# Reading a helical interface on a YdaT family protein

A methionine on one of the target's helices lay against four side chains of the starting binder, amid a broad hydrophobic surface edged with lysines. The target was a toxin YdaT family protein from Enterobacteriaceae, and its partner a 93-residue minibinder.

Target sequence: MQTVSFQQSSRASSNSLIFQCHQSESAVKDIDHRDICSAVRAWAAVEGRVTVALQIQEAAEELQVVGVDFSGQADVWNVKLFRWLDNKEDSAAYRRNIEQLVPAIMYVLPIRYRDRVVKNDTFAYRMARLEKEVSEAKQALMLDAPKKEKLKELGEGIFEMFRVDPDLTAPLLAMVTTMLGAM

Starting binder: SKFLKKLIATLKSNKPLSKYILKNLIFFFEMMFDMGIEEDEEEVNEFRRRLREKAEEYAGESVEEFLREFGDKPKFSREAVIEILKGLLDALN

Folding the sequences together gives this model.
């Protein structure tokens, strides 16, 4: 398998994080404040604002983000964070606070919300994810997993095939969905 | 088919990726047919529901375009699906 991977070879999650932080610093200029807000709010709509804010703070402390005031208990911190994200008064200070948090946000933001922030995930990342899901589907088939599990894994593999190339997503999904009688 | 011609053109823009995708789709469809994907069962219907949700989320106008050419035709047979996918793969060679 000639996969384009994340260059991870061990349980060195801290090392992977440090590598990604260096990459994120160079990419921060391309991230729109409103897109970050949209992604974090979508995440918070599912898991709760307090939970999301605490995860972002934990990541920021691990990454040693500086220049951001995390003071206050969870009930104060989450209000500050979402005020900065909303930035209703178009404050430069709020934009700066979010810019400094971007590496931490991207570190913990579930991948399903990243499309709102990074319009073009790297091809390497999307390809690695596709190969992972295809491999898991083949494993379920080889182990003769229950039919429900096999269909679930096959579906996830198919969905990643649709997402790896944005130009192919709509036509492939339309074709496959229609062929399976789902429309 | 205008839809298929447009799809072939897009597939040709990255042949290595497109061949990888088509080969795995052929394999996945063969496995789904072997499992009885054509049956009216709860697991199969849930799988179809998930696909429908994704199509509505991502595919919108492409679904309408595909349906205009193929209509609300009867279910595609196993043979028809595999023939179309293999034909797309052959078009990349």
């Amino acid at each position: 398998m000639q996969t384009v991977s994340f260059q991870q070879s061990s349980r060195a999650s801290s090392n992977s994080l440090i590598f990604q932080c260096h990459q994120s610093e160079s990419a921060v200029k391309d991230i729109d404040h409103r897109d970050i807000c949209s992604a974090v709010r979508a995440w918070a709509a599912v898991e709760g604002r307090v939970t999301v804010a605490l995860q972002i703070q934990e990541a920021a402390e691990e990454l040693q983000v500086v220049g951001v005031d995390f003071s206050g208990q969870a009930d104060v911190w989450n209000v500050k964070l979402f005020r900065w994200l909303d930035n209703k008064e178009d404050s430069a200070a709020y934009r700066r606070n979010i810019e400094q948090l971007v590496p931490a946000i991207m570190y913990v933001l579930p991948i399903r919300y990243r499309d709102r922030v990074v319009k073009n995930d790297t091809f390497a990342y999307r390809m690695a994810r596709l190969e992972k899901e295809v491999s898991e589907a083949k494993q379920a088939l080889m182990l003769d997993a229950p039919k429900k599990e096999k269909l679930k894994e096959l579906g996830e593999g198919i969905f990643e095939m649709f997402r790896v190339d944005p130009d192919l997503t709509a036509p492939l999904l339309a074709m496959v969905t229609t062929m399976l009688g789902a429309m | 088919s205008k839809f298929l011609k447009k799809l072939i053109a897009t597939l040709k823009s990255n042949k290595p990726l497109s061949k990888y995708i088509l080969k795995n789709l052929i394999f996945f469809f063969e496995m789904m047919f072997d499992m009885g994907i054509e049956e009216d069962e709860e697991e199969v219907n849930e799988f179809r529901r998930r696909l429908r949700e994704k199509a509505e989320e991502y595919a919108g106008e492409s679904v309408e375009e595909f349906l205009r050419e193929f209509g609300d035709k009867p279910k595609f047979s196993r043979e028809a699906v595999i023939e179309i996918l293999k034909g797309l793969l052959d078009a990349l060679n």

Every structure and effect on binding described here came from computation, not experiment. Each mutant was built on, and compared with, the best design so far, called the reference. Below, residues numbered above 100 belong to the target, and the rest to the binder.

## Helices 2 and 3

Y20→F + I21→P + R48→A was predicted to reduce affinity sharply. Y20 had rested on M127 and L130, I21 on M161, and R48 had hydrogen-bonded to the L180 backbone. The mutant could not be placed reliably on the target. Proline may have disrupted helix 2, though the three swaps could not be separated.

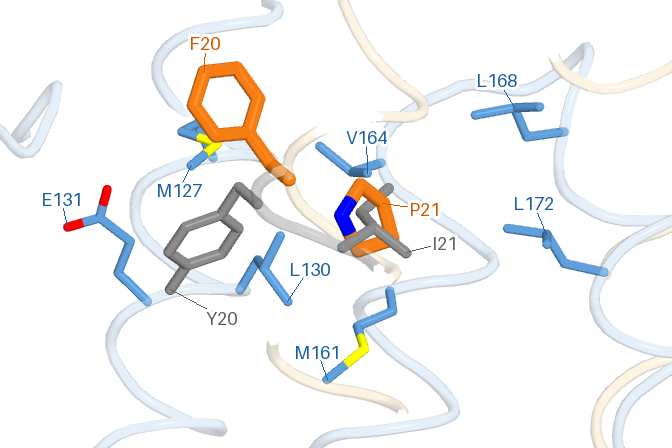
Y20→F and I21→P overlaid on the earlier pose near M127, L130 and M161, with old side chains gray, new ones orange and target residues blue, as in all close-ups. Dashes in these pictures mark polar contacts in a single prediction; the text follows the consensus of the predictions, so the two can differ.

With R50→K, the modelled interaction was favored, and this mutant became the reference. In helix 3, arginine had only grazed K152, and lysine kept no lasting contact. Both are positively charged, and the contacts left the gain unexplained.

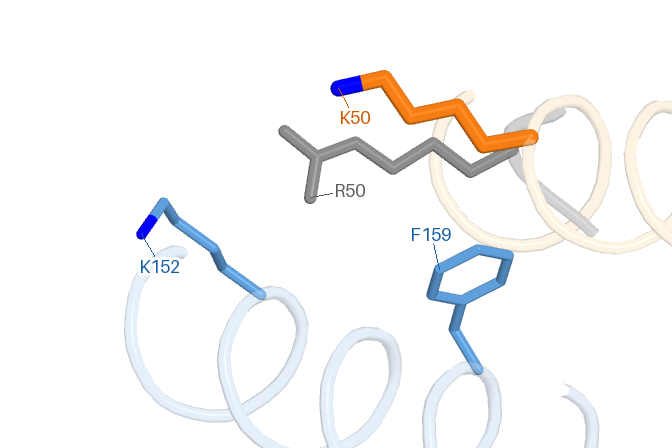
R50→K beside K152 and F159.

## The aromatic contacts

F28→L + I84→L + L85→F made predicted binding weaker. On helix 2, F28 had spanned V134, A137, L154, G157, I158 and M161; leucine reached only L154 and M161. In helix 4, position 84 let go of M175 while F85 settled against it. Losing the broad ring was a plausible, untested cause.

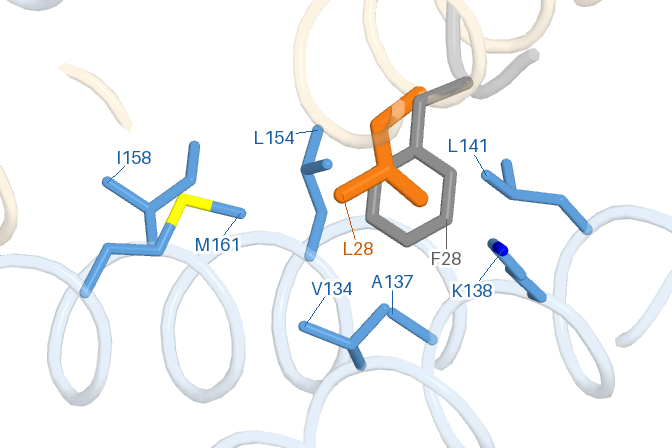
F28→L among V134, A137, L154, I158 and M161.

The computed effect of F3→I was unfavorable. The helix 1 phenylalanine had covered P171 and M175, whereas isoleucine held neither. Hydrophobicity alone seemed insufficient without the ring's reach.

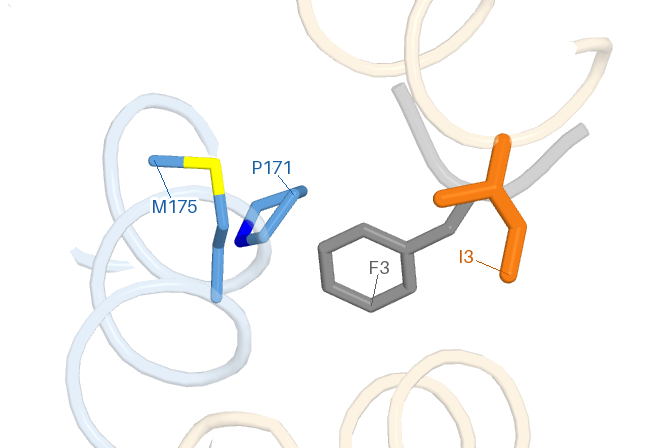
F3→I near P171 and M175.

F76→H came out roughly affinity-neutral in the model. Histidine preserved this loop's contact with M179 and added T178, suggesting room for a more polar ring. The reference stayed.

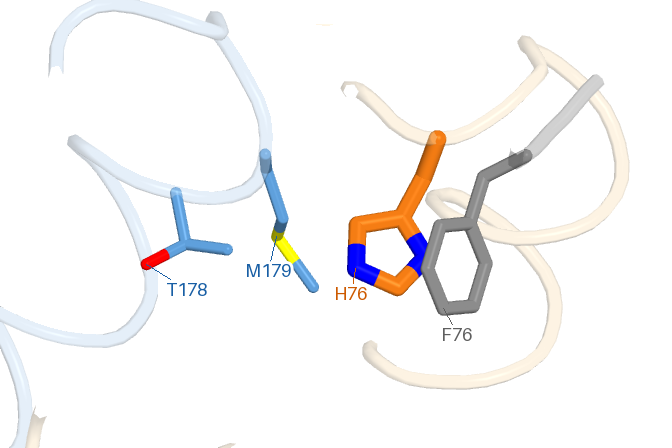
F76→H beside T178 and M179.

## Where helices 1 and 2 meet the target

Under T10→W + I21→W + L22→W, the predicted interaction was strongly disfavored. Position 10 traded L168 for P171, and position 22 lost L172. W21 kept M161, hydrogen-bonded to its backbone and added V164 and L172. The binder shifted, perhaps because three bulky rings could not fit the original arrangement.

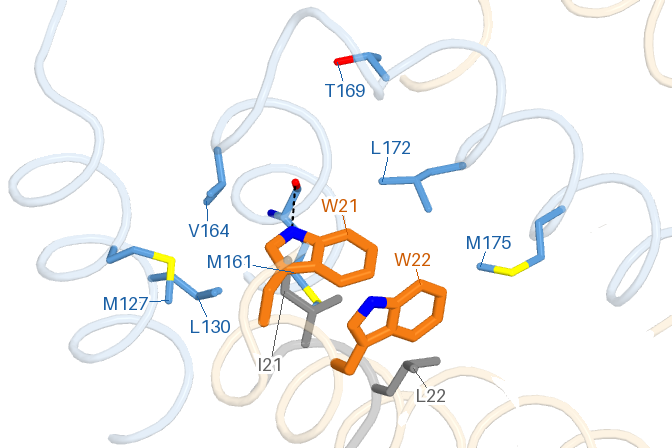
I21→W and L22→W near M161, V164 and L172.

Y20→F alone made little difference to predicted binding and was not retained. Phenylalanine lay on M127 and L130 just as tyrosine had, so the hydroxyl appeared dispensable. This pointed toward I21→P or R48→A as the source of the first mutant's decline.

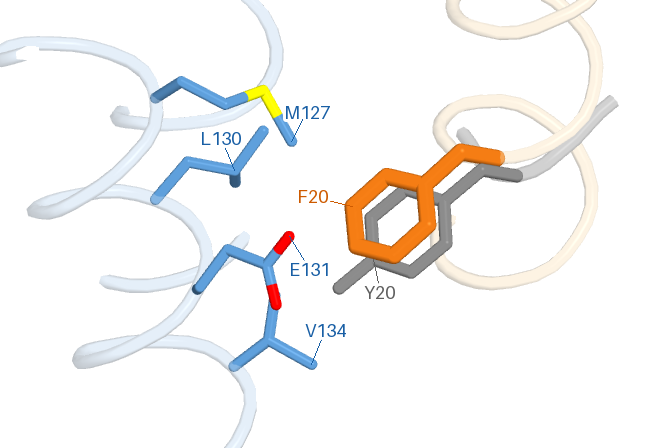
Y20→F against M127 and L130.

## Helices 4 and 3

The modelled effect of V81→I was unfavorable. Isoleucine kept the helix 4 contact with M179 and also reached M183. The contacts offered no reason for the loss, but showed that touching more target need not help.

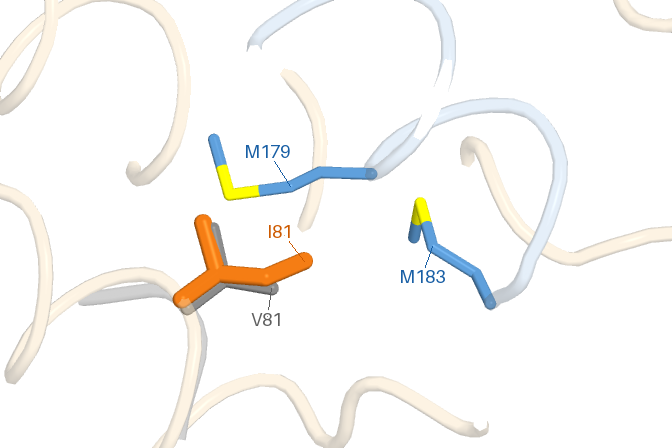
V81→I beside M179 and M183.

V44→S was computed to be about affinity-neutral and was set aside. This helix 3 valine had merely brushed K147 and L151, so there was probably little to lose when serine made no stable contact.

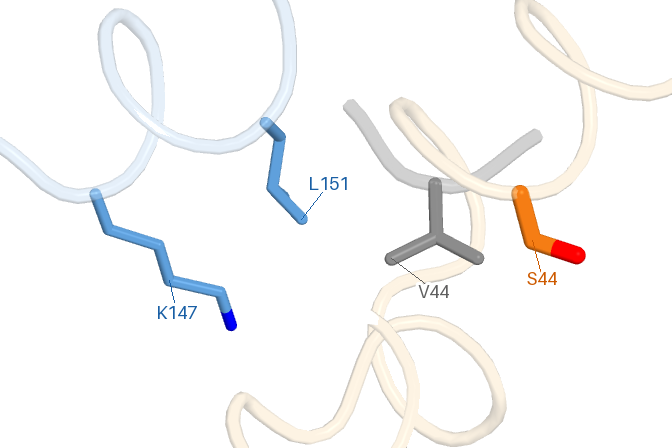
V44→S near K147 and L151.

## Polar and nonpolar partners across helices 2 and 3

With L17→Y + N24→D + R52→W, the modelled interaction was heavily disfavored. Y17 kept leucine's contacts with F123, M127, V164 and L168, adding D165 and a hydrogen bond to the M161 backbone. D24 turned a hydrogen bond with K138 into a salt bridge, and position 52 gained T178. These apparent gains did not explain the result, although polar groups must repay the cost of shedding water.

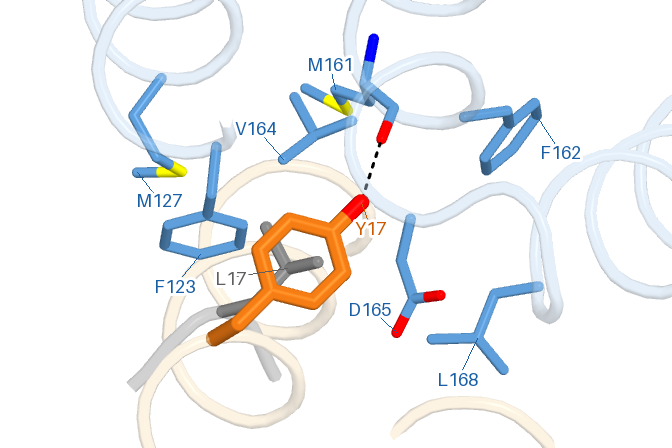
L17→Y among F123, M127, M161, V164 and L168.

F47→Y + A55→D + F66→D weakened predicted binding. F47 had sat on L151 and G155, while tyrosine only skimmed the target. Position 55 moved from T177 to A174, and D66 gave up M175 and T178. The binder shifted and lost the salt bridge from E41 to K147. Aspartates were probably poor partners for this uncharged stretch.

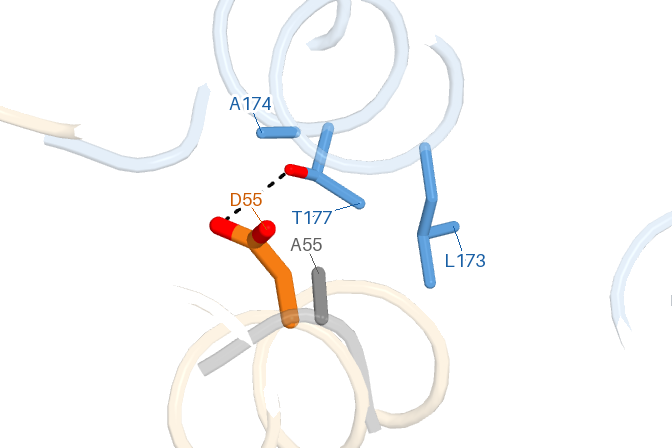
A55→D near L173, A174 and T177, with the old binder overlaid on the new pose.

The computed effect of N24→S + L51→F + R52→E was very unfavorable. S24 touched M161 but lacked asparagine's hydrogen bond to K138. F51 left T177 for I158, F162, L173, V176 and L180, while the previously unengaged position 52 met T177. The binder moved, possibly to accommodate the larger ring.

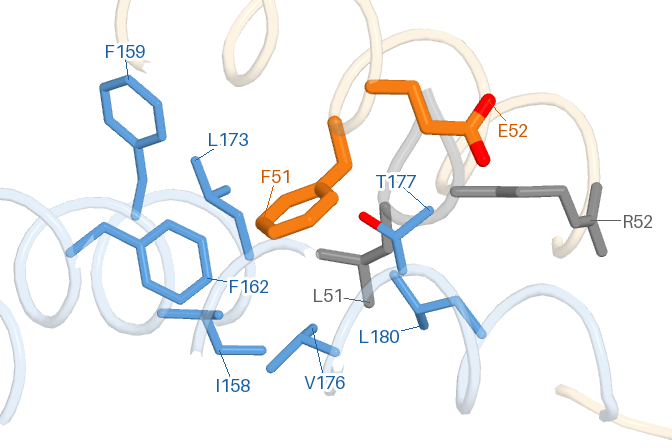
L51→F and R52→E near I158, F162, V176, T177 and L180.

## The target's C-terminal end and the face opposite helix 3

L67→K + V81→L + N93→D was predicted to enhance affinity, and all three swaps joined R50→K in the new reference. K67 kept leucine's contact with T178, L81 added M183 to M179, and terminal position 93 remained uninvolved. Isoleucine at 81 had reached the same methionines and fared worse, so that added contact was no sufficient explanation. Leucine's shape or either other swap could have mattered.

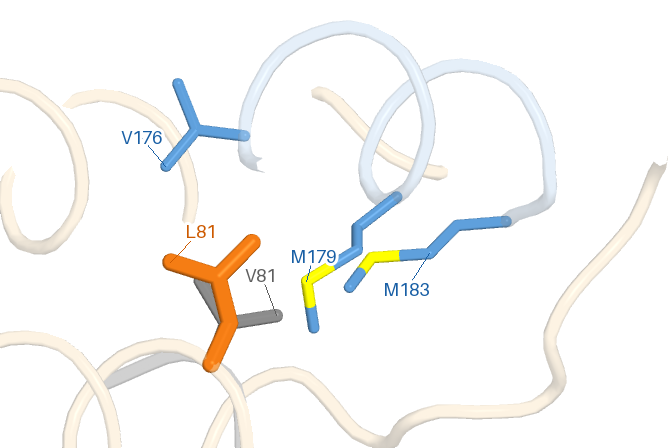
V81→L near V176, M179 and M183.

Under E43→Y + K54→I + A59→L, the modelled interaction was largely unaffected, and the reference stood. Y43 firmed up a glancing contact with L151 and hydrogen-bonded to its backbone. I54 added R163 to F159, and L59 extended from A170 to L173 and A174. Losses elsewhere, including the salt bridge from E41 to K147, may have offset these gains.

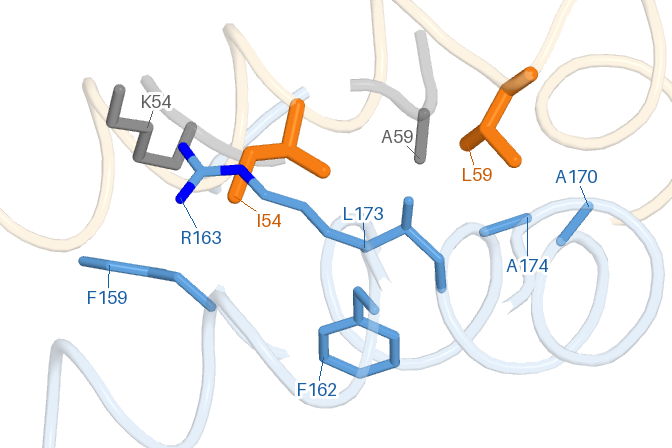
K54→I and A59→L near F159, R163, A170, L173 and A174.

## Around the target's M161 and L180

I21→Y made predicted binding weaker. Tyrosine retained M161 and reached L168 and T169, but its neighbor Y20 lost M127. The ring may have disturbed the local fit.

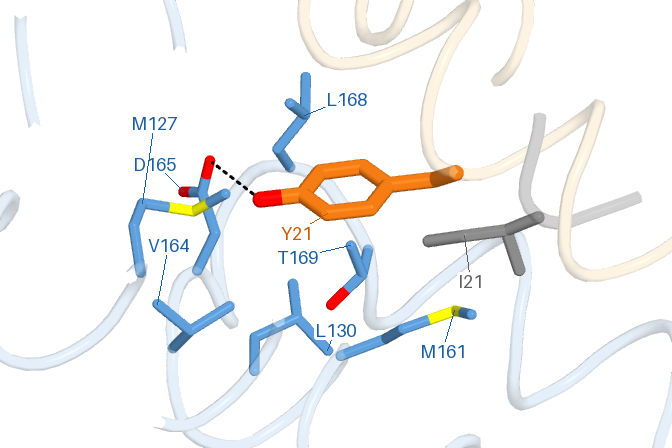
I21→Y near M127, M161, L168 and T169.

The modelled effect of L7→M + F29→Y + F47→W was unfavorable. M7 kept P171, L172 and M175; Y29 kept V176 and L180; W47 kept L151 and G155. Both new rings reached I158, and W47 hydrogen-bonded to the L151 backbone. However, F3 lost M175 and M35 lost L151, hinting that the new side chains displaced existing packing.

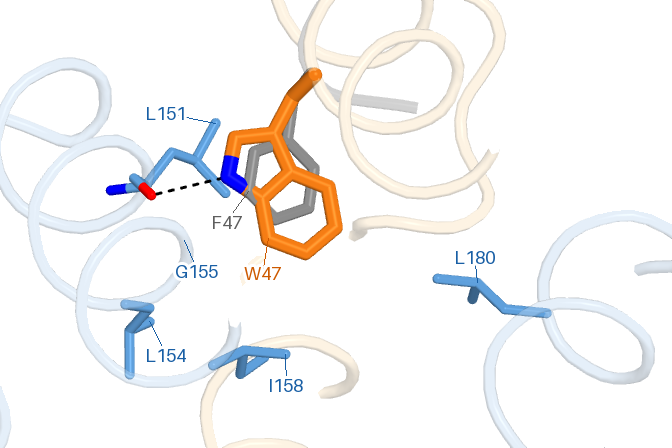
F47→W beside L151, G155 and I158.

I21→V + E38→M + L81→N was computed to reduce affinity. V21 still touched M161, and loop position 38 exchanged a faint M183 contact for packing on L180. N81 kept M179 and hydrogen-bonded to its backbone but lost M183. A polar amide may have suited these methionines poorly, though no swap was isolated.

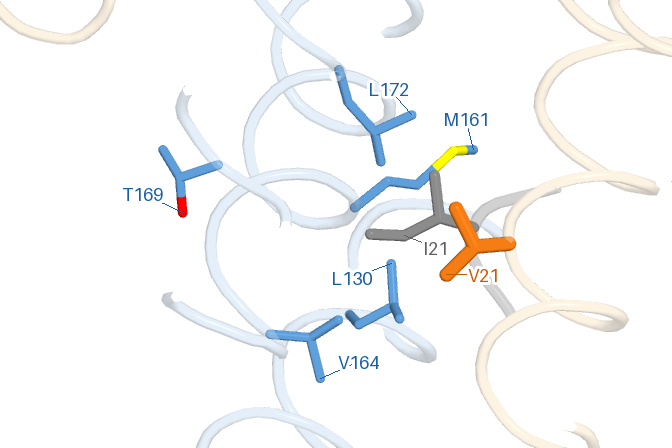
I21→V near L130, M161 and V164.

With E38→Y, the predicted interaction was essentially unchanged, and the swap was dropped. Glutamate had grazed M183 and tyrosine only grazed L180, consistent with a peripheral position.

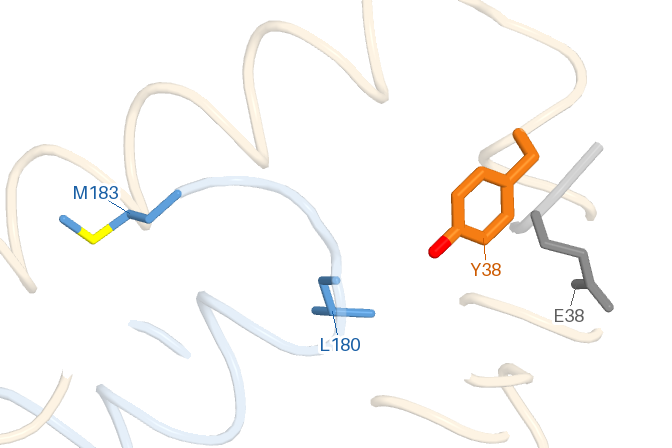
E38→Y near L180 and M183.

## What the target wants from a binder

The best design carried R50→K + L67→K + V81→L + N93→D. Its predicted binding was far better than the starting binder's, and its interface was modelled with confidence.

Final binder: SKFLKKLIATLKSNKPLSKYILKNLIFFFEMMFDMGIEEDEEEVNEFRRKLREKAEEYAGESVEEFKREFGDKPKFSREALIEILKGLLDALD

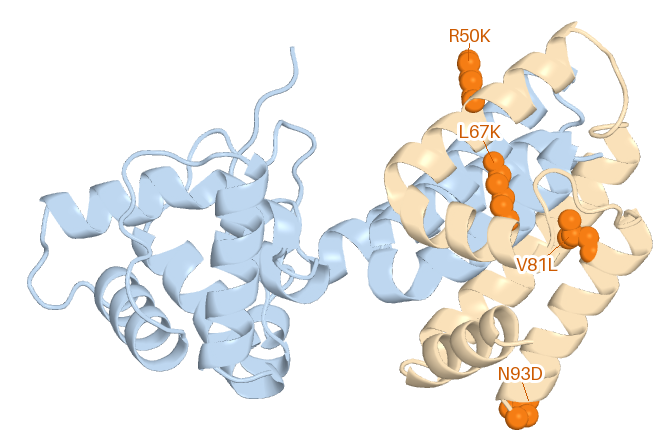
The final complex, with the target pale blue, the binder pale orange and side chains that differ from the start as orange spheres.

The predictions favored keeping a broad hydrophobic face. F28 spread across the patch around I158 and M161, while F3 and L7 covered P171 and M175. L17 and Y20 met M127, L25 and F29 met V176, F47 met L151, and F66 and L81 met M179. Single swaps supported phenylalanine over isoleucine at 3, isoleucine over tyrosine at 21, and either phenylalanine or tyrosine at 20. Positions 38, 44 and 76 tolerated the changes tried.

At the edge, the best design retained N24's hydrogen bond to K138 and E41's salt bridge to K147. The predictions preferred lysine to arginine at 50, and favored K67, L81 and D93 as a set.

They disfavored isoleucine at 81 and, on the weaker evidence of combined swaps, proline in helix 2, a smaller side chain at 28, bulkier rings at 21 or 47, and aspartates at 55 and 66. Extra contacts and hydrogen bonds repeatedly failed to improve predicted binding, so preserving the existing fit appeared to matter more than adding bulk.